The starting design was a helical minibinder of 94 residues, set against an Ecp2 effector protein domain-containing protein from Stachybotrys.

Target sequence: MRVSGLLAIVPLIAGVQSQGVGVGVKFEVSTNLEDCNAARPFVGWAGWYDDVDECNQLLDPVPNPRYGNAARATLVNPGWAVELFSELNCWGDSIYLDTPYACEATASGAVLHSWRLVRT

Starting binder: MSFIDEYIRAIRLYAETGDAEAFKAEMRRIYRKHAGERATEENVELFAELSLRKAELVIENGGEEALEELRRVFRDKPVEAHLRQLRSLMAFLQ

Modelled complex:
């Protein structure tokens, strides 16, 4: 029986590296499109199926550089995508990630502040 | 008091004491309090463990600006929203 995530806290989170199972999209955020195209992200996030359509804030300033205007997916399971938004609470200008390793940046250069996993 | 105010206060206390068990106990209390009947024991424990790792990252990487941003972002959000963010970030970091 698999112990729930509670007791295998850090190792189980790391150890549930059946990373594609239950995850629709993984993506990375870069300061700008140039950094994105050069594979220089500063943070990444994973969208769990269970959290589809839930708005998530990118303003977790840890572990370090806090904001960027470009992102790319590194894993996309069929039927899933991520929207990223320039404002908190999934508001404002947006980009849409549905293709692995294809960088997108906000047209205005506005930094990204929120995101959600969606079904296509 | 919003959950995020208690959360930030707990991080500051942890930074002073280094008492990880006391910090995790406070995280469980915060989650149970603010999630109420929505709390599951799995999520209570997950919140505590992931929050400890977050607190260590905050302390290591510069504290007060990060805490103020966290307050601004989560002041009107349910505690589950923060757990969801923790899960998403930690899954990526591993």

The binder's helix 5 lay along the target's strand residues G44, W45, A46 and W48 and reached its acidic D51 and E54. Helices 3 and 4 covered the target loop running from Q57 to Y67. All structures and binding outcomes here came from computational prediction, and none was measured in an experiment. Each candidate carried one or more binder mutations and was compared with the parent sequence, the best design up to that point.

The first candidate, S88->T in helix 5, was predicted to diminish binding sharply. The serine had hydrogen bonded to the backbone of the target's A46, through both main chain and side chain, and rested against its W115. With threonine, no reliable pose emerged. The extra methyl group may not have fitted so close to the target strand.

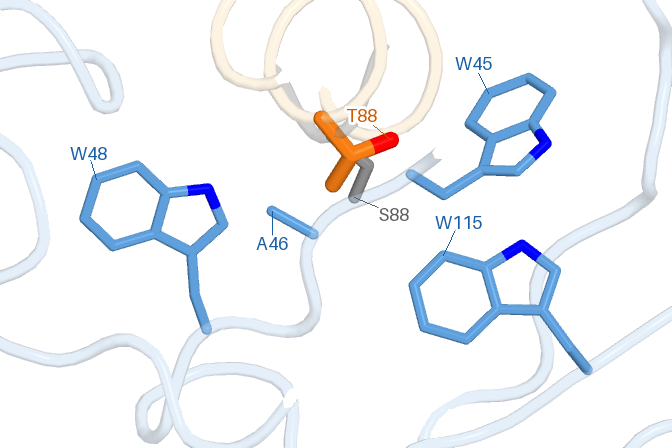
S88->T near the target's W45, A46, W48 and W115, with the old side chain gray, the new one orange and target residues blue. Dashes in these pictures mark polar contacts in a single prediction; the text goes by what most predictions agree on, which may be fewer bonds.

L89->Y, one position along, was predicted to boost binding. Leucine had touched only the target's W45, whereas tyrosine also reached V43 and P61. The binder shifted, and its K54 lost a salt bridge to the target's D60. The broad ring probably paid for this by spanning the nonpolar surface between strand and loop. This candidate became the parent sequence.

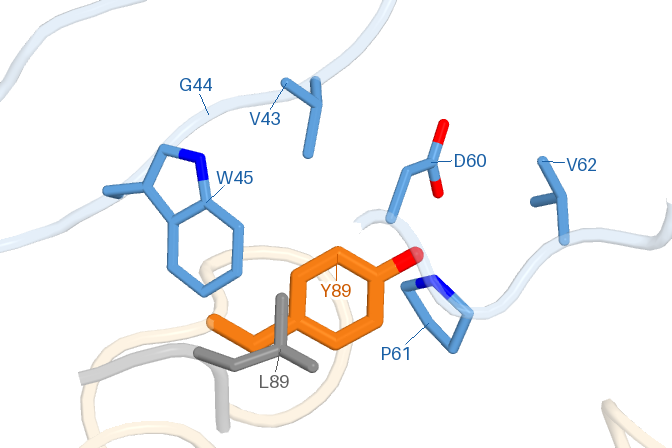
L89->Y with the target's V43, W45 and P61.

Combining A15->K in helix 1 with S88->N and M90->P in helix 5 greatly diminished predicted binding and left no dependable pose. Binder A15 had made no lasting contact, but S88 had bonded to the target's A46, and M90 had lain against its K26 and G44 to A46, with a backbone hydrogen bond to G44. Proline lacks an amide hydrogen and distorts helices, while asparagine might have crowded the serine's site. No single mutation could be blamed.

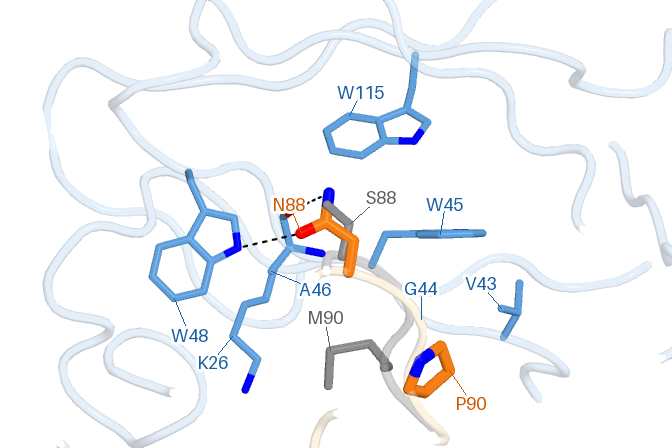
S88->N and M90->P beside the target's K26, G44, W45, A46 and W115.

With E42->L in helix 3, predicted binding stayed about level. Glutamate had grazed the target's L12, and leucine settled against its V16. This nonpolar contact, away from the main site, apparently added little, and the mutation was not kept.

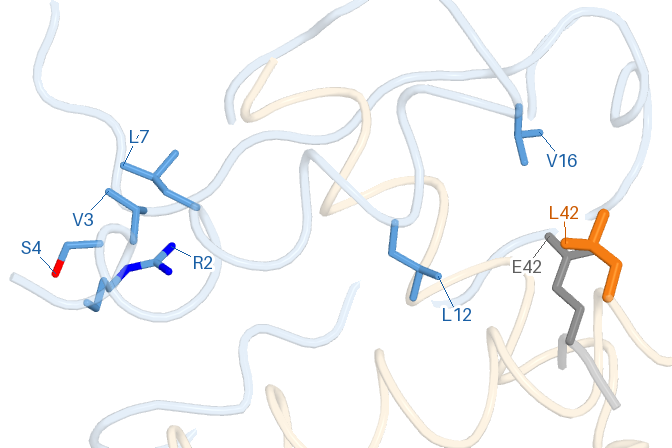
E42->L near the target's L12 and V16.

N61->E, also in helix 3, was likewise predicted to leave binding essentially unchanged. Both side chains leaned on the target's P63, a contact that seemed indifferent to the added charge. The parent sequence stood.

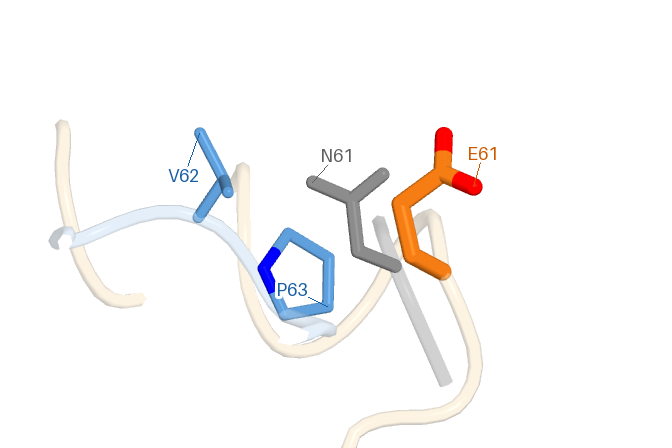
N61->E beside the target's V62 and P63.

A boost in binding was predicted for Q85->M in helix 5. Glutamine had lain against the target's W45 and hydrogen bonded to the backbone of its Q57. Methionine gave up that bond and kept the tryptophan contact, which suggested that a flexible, nonpolar neighbor suited the indole ring better than an amide did. M85 joined Y89 in the parent sequence.

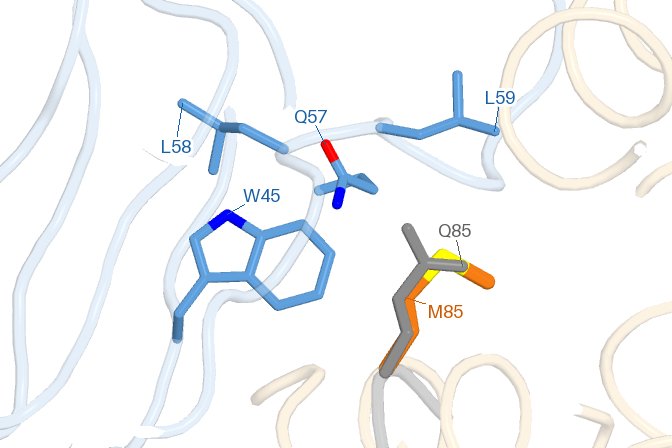
Q85->M with the target's W45, Q57 and L59.

The reversion Y89->L was predicted to diminish binding severely. Leucine touched the target's W45 and P61 but fell short of V43, and the binder's M90 lost its backbone bond to the target's G44. New contacts elsewhere, including one from binder R72 to target Y67, did not compensate. The result supported the idea that the tyrosine's reach mattered.

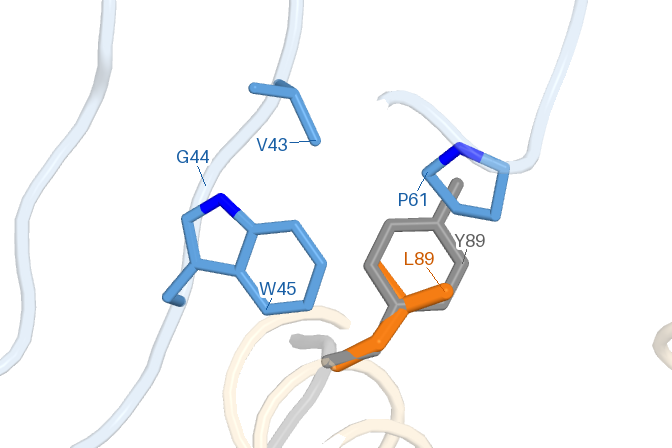
Y89->L with the target's V43, W45 and P61, the old binder laid onto the new pose.

F74->D in helix 4, together with R84->L and R87->F in helix 5, brought a large drop in predicted binding. The binder could no longer be placed with confidence. Its F74 had only brushed the target's L59, but R84 had formed a salt bridge with the target's E54, and R87 another with D51. Removing positive charges that faced an acidic loop was a plausible cause, although aspartate at 74 could also have disturbed the binder's fold.

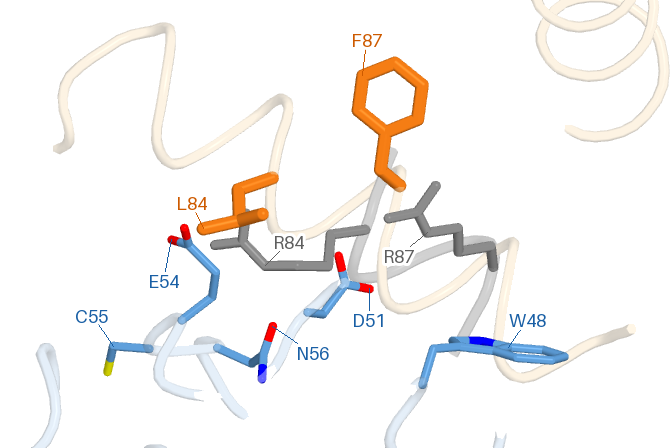
R84->L and R87->F near the target's W48, D51, E54 and N56, the variant laid onto the earlier design's pose.

F74->Y alone made no appreciable difference to predicted binding. Phenylalanine had skimmed the target's L59, and tyrosine skimmed its Q57 instead. Neither ring engaged the target closely, and the parent sequence kept phenylalanine.

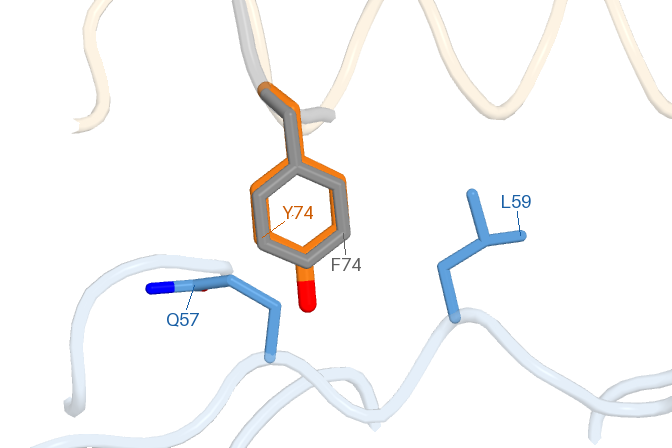
F74->Y near the target's Q57 and L59.

The next candidate combined K54->Y in helix 3, K77->N in the loop after helix 4 and F92->W in helix 5, and it was predicted to boost binding. Tyrosine kept the lysine's contact with the target's P61 and added a hydrogen bond to that residue's backbone. At position 77, a hydrogen bond to the target's N89 gave way to one with its Q57. F92 had by then no persistent contact, whereas tryptophan spread over the target's E28, V43, G44 and W45. Binder R87 and A91 also came to rest on the target's W48, while some contacts with its L59 and K26 were lost. Any of the mutations might have contributed, and all three entered the parent sequence.

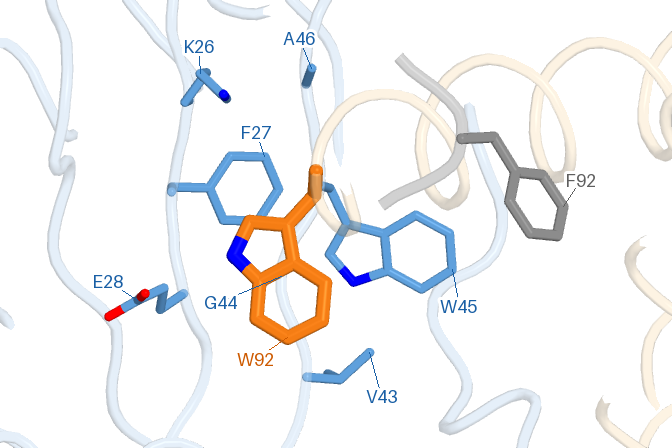
F92->W with the target's E28, V43, G44 and W45, the old binder laid onto the new pose.

R87->Y was predicted to diminish binding by a wide margin. Tyrosine still lay against the target's W48 and hydrogen bonded to D51, but the arginine's salt bridge to D51 and backbone bond to W48 were gone, and the binder moved. A neutral hydroxyl appeared to be a poor substitute for a positive charge beside this aspartate.

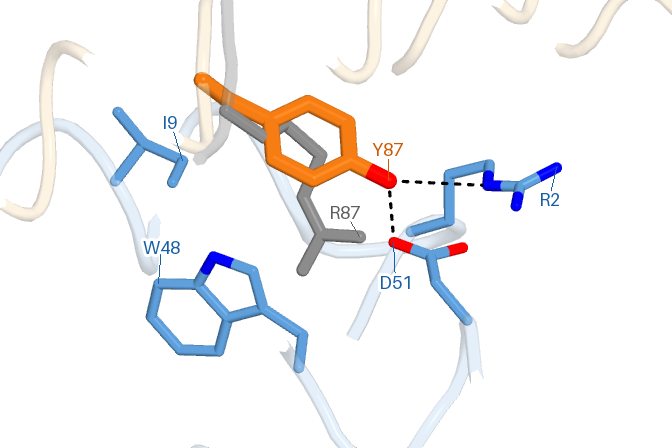
R87->Y with the target's W48 and D51.

For Y89->M, the prediction was much diminished binding. Like leucine, methionine contacted the target's W45 and P61 but missed V43. The pose changed, and the binder's Y54 lost its hydrogen bond to the target's P61. Of the residues tried at 89, only tyrosine spanned the whole patch, so nonpolar character alone seemed insufficient.

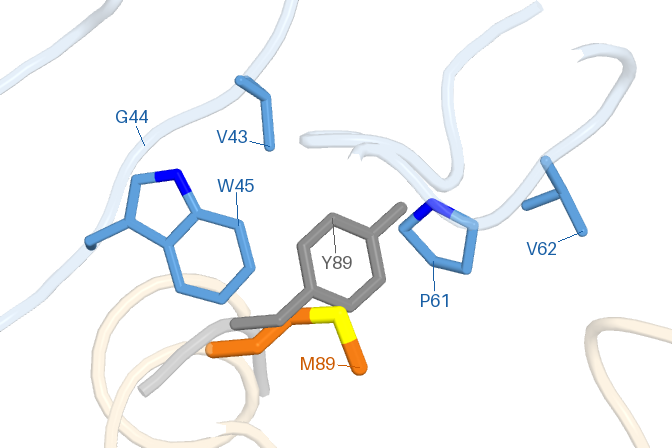
Y89->M with the target's V43, W45 and P61.

Reverting W92->F left predicted binding much as it was. Phenylalanine held none of the tryptophan's contacts with the target's E28 and V43 to W45, but the binder repositioned, and helix 4 gained contacts with the target's L59, P65 and L88. These may have offset the loss. Tryptophan was therefore unlikely to explain the earlier gain by itself, and the shares of binder Y54 and N77 remained unresolved. The parent sequence retained W92.

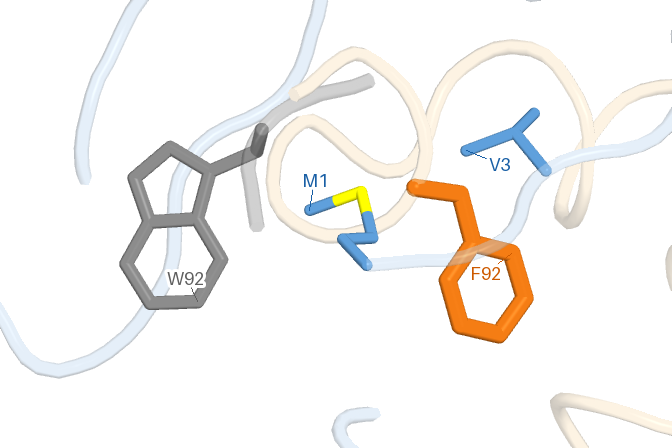
W92->F with the target's M1 and V3, the old binder laid onto the new pose.

E41->P in helix 3 was predicted neither to boost nor to diminish binding noticeably. Neither residue had a stable contact with the target. Elsewhere, binder Y54 and N61 picked up the target's V62, and binder W92 let go of its E28. The mutation was not adopted.

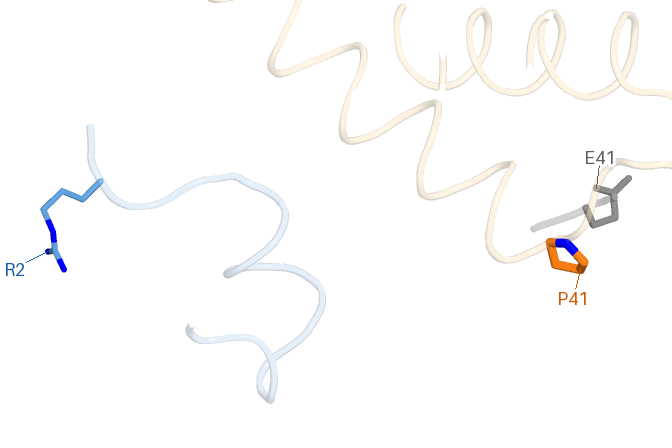
E41->P near the target's R2.

E41->D also had little effect on predicted binding and was set aside. Aspartate made no lasting contact either, consistent with a position outside the interface.

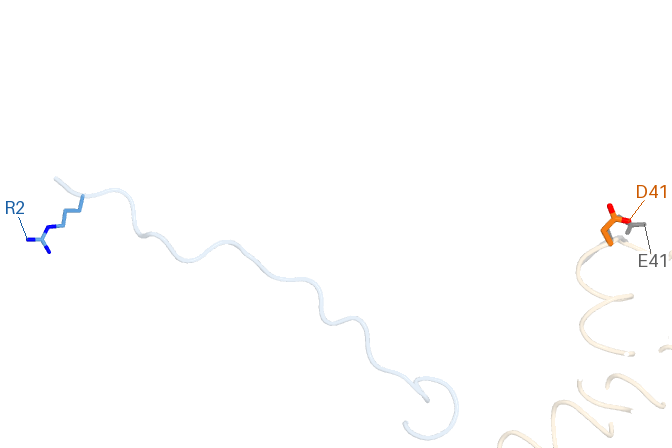
E41->D near the target's R2.

Predicted binding was steeply diminished by R84->N. Arginine had stretched along the target's D51 and E54, forming a salt bridge with E54 and hydrogen bonds to N56 and the backbone of C55. The short, neutral asparagine only grazed D51 and N56, and the bonds from binder Y54 to target P61 and from binder R87 to target W48 vanished too. This site seemed to need arginine's combination of length, charge and hydrogen bond donors.

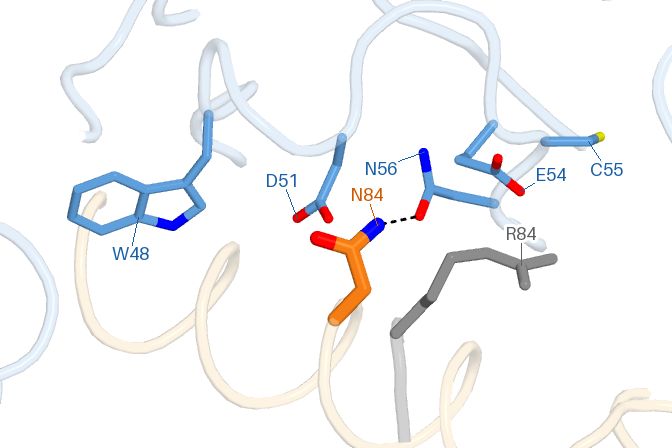
R84->N with the target's D51, E54, C55 and N56.

E69->Q in helix 4 was predicted to diminish binding. Both residues touched the target's P65 and hydrogen bonded to its Y67, but glutamine lay against L59 instead of Y67. The contacts changed too little to explain the result clearly, though a charged carboxylate may have been the better partner for the tyrosine hydroxyl. Glutamate stayed.

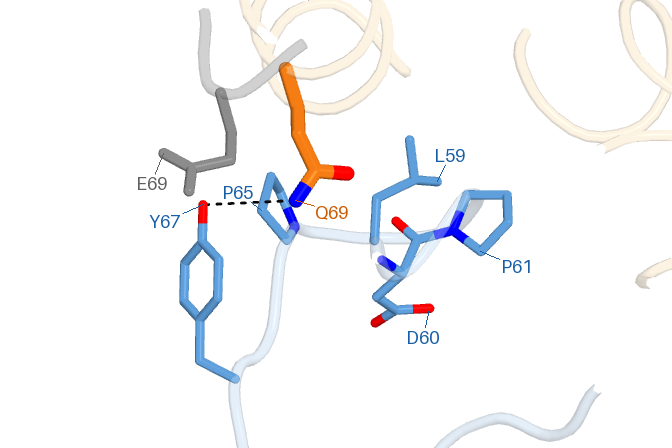
E69->Q with the target's L59, P65 and Y67.

The best design overall carried L89->Y, Q85->M, K54->Y, K77->N and F92->W. It was predicted to bind far better than the starting design, and its interface was modelled with confidence.

Final binder: MSFIDEYIRAIRLYAETGDAEAFKAEMRRIYRKHAGERATEENVELFAELSLRYAELVIENGGEEALEELRRVFRDNPVEAHLRMLRSYMAWLQ

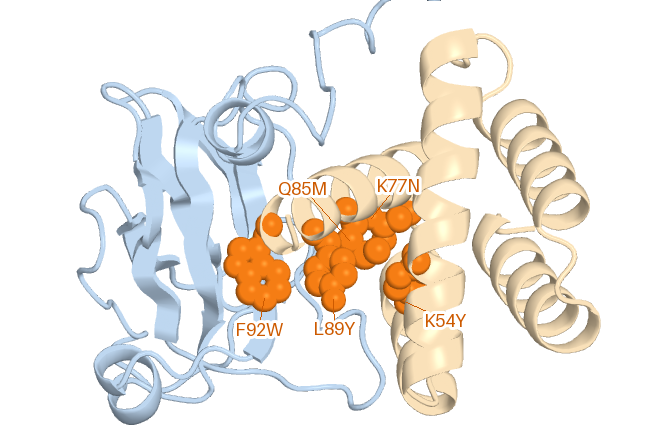
The whole final complex, with the target pale blue, the binder pale orange and the side chains that differ from the start as orange spheres.

For this target, the predictions favored a binder anchored by helix 5. They favored arginines at binder positions 84 and 87, facing the target's E54 and D51, and a small serine at 88 against the backbone of its A46. Around the target's W45, they favored methionine at binder position 85 and, at 89, a tyrosine broad enough to reach the target's V43 and P61 as well. Along the target loop, glutamate was preferred at binder position 69, beside the target's Y67. Binder Y54 and N77 supplied hydrogen bonds there, but were favored only as part of a group.

The predictions were tolerant of either aromatic residue tried at binder position 92, of tyrosine at 74 and of the substitutions at 41, 42 and 61. They argued against removing either arginine's charge, enlarging the serine at 88, replacing the ring at 89 with an aliphatic chain or neutralizing the glutamate at 69. With less certainty, they also argued against placing proline at 90 in helix 5.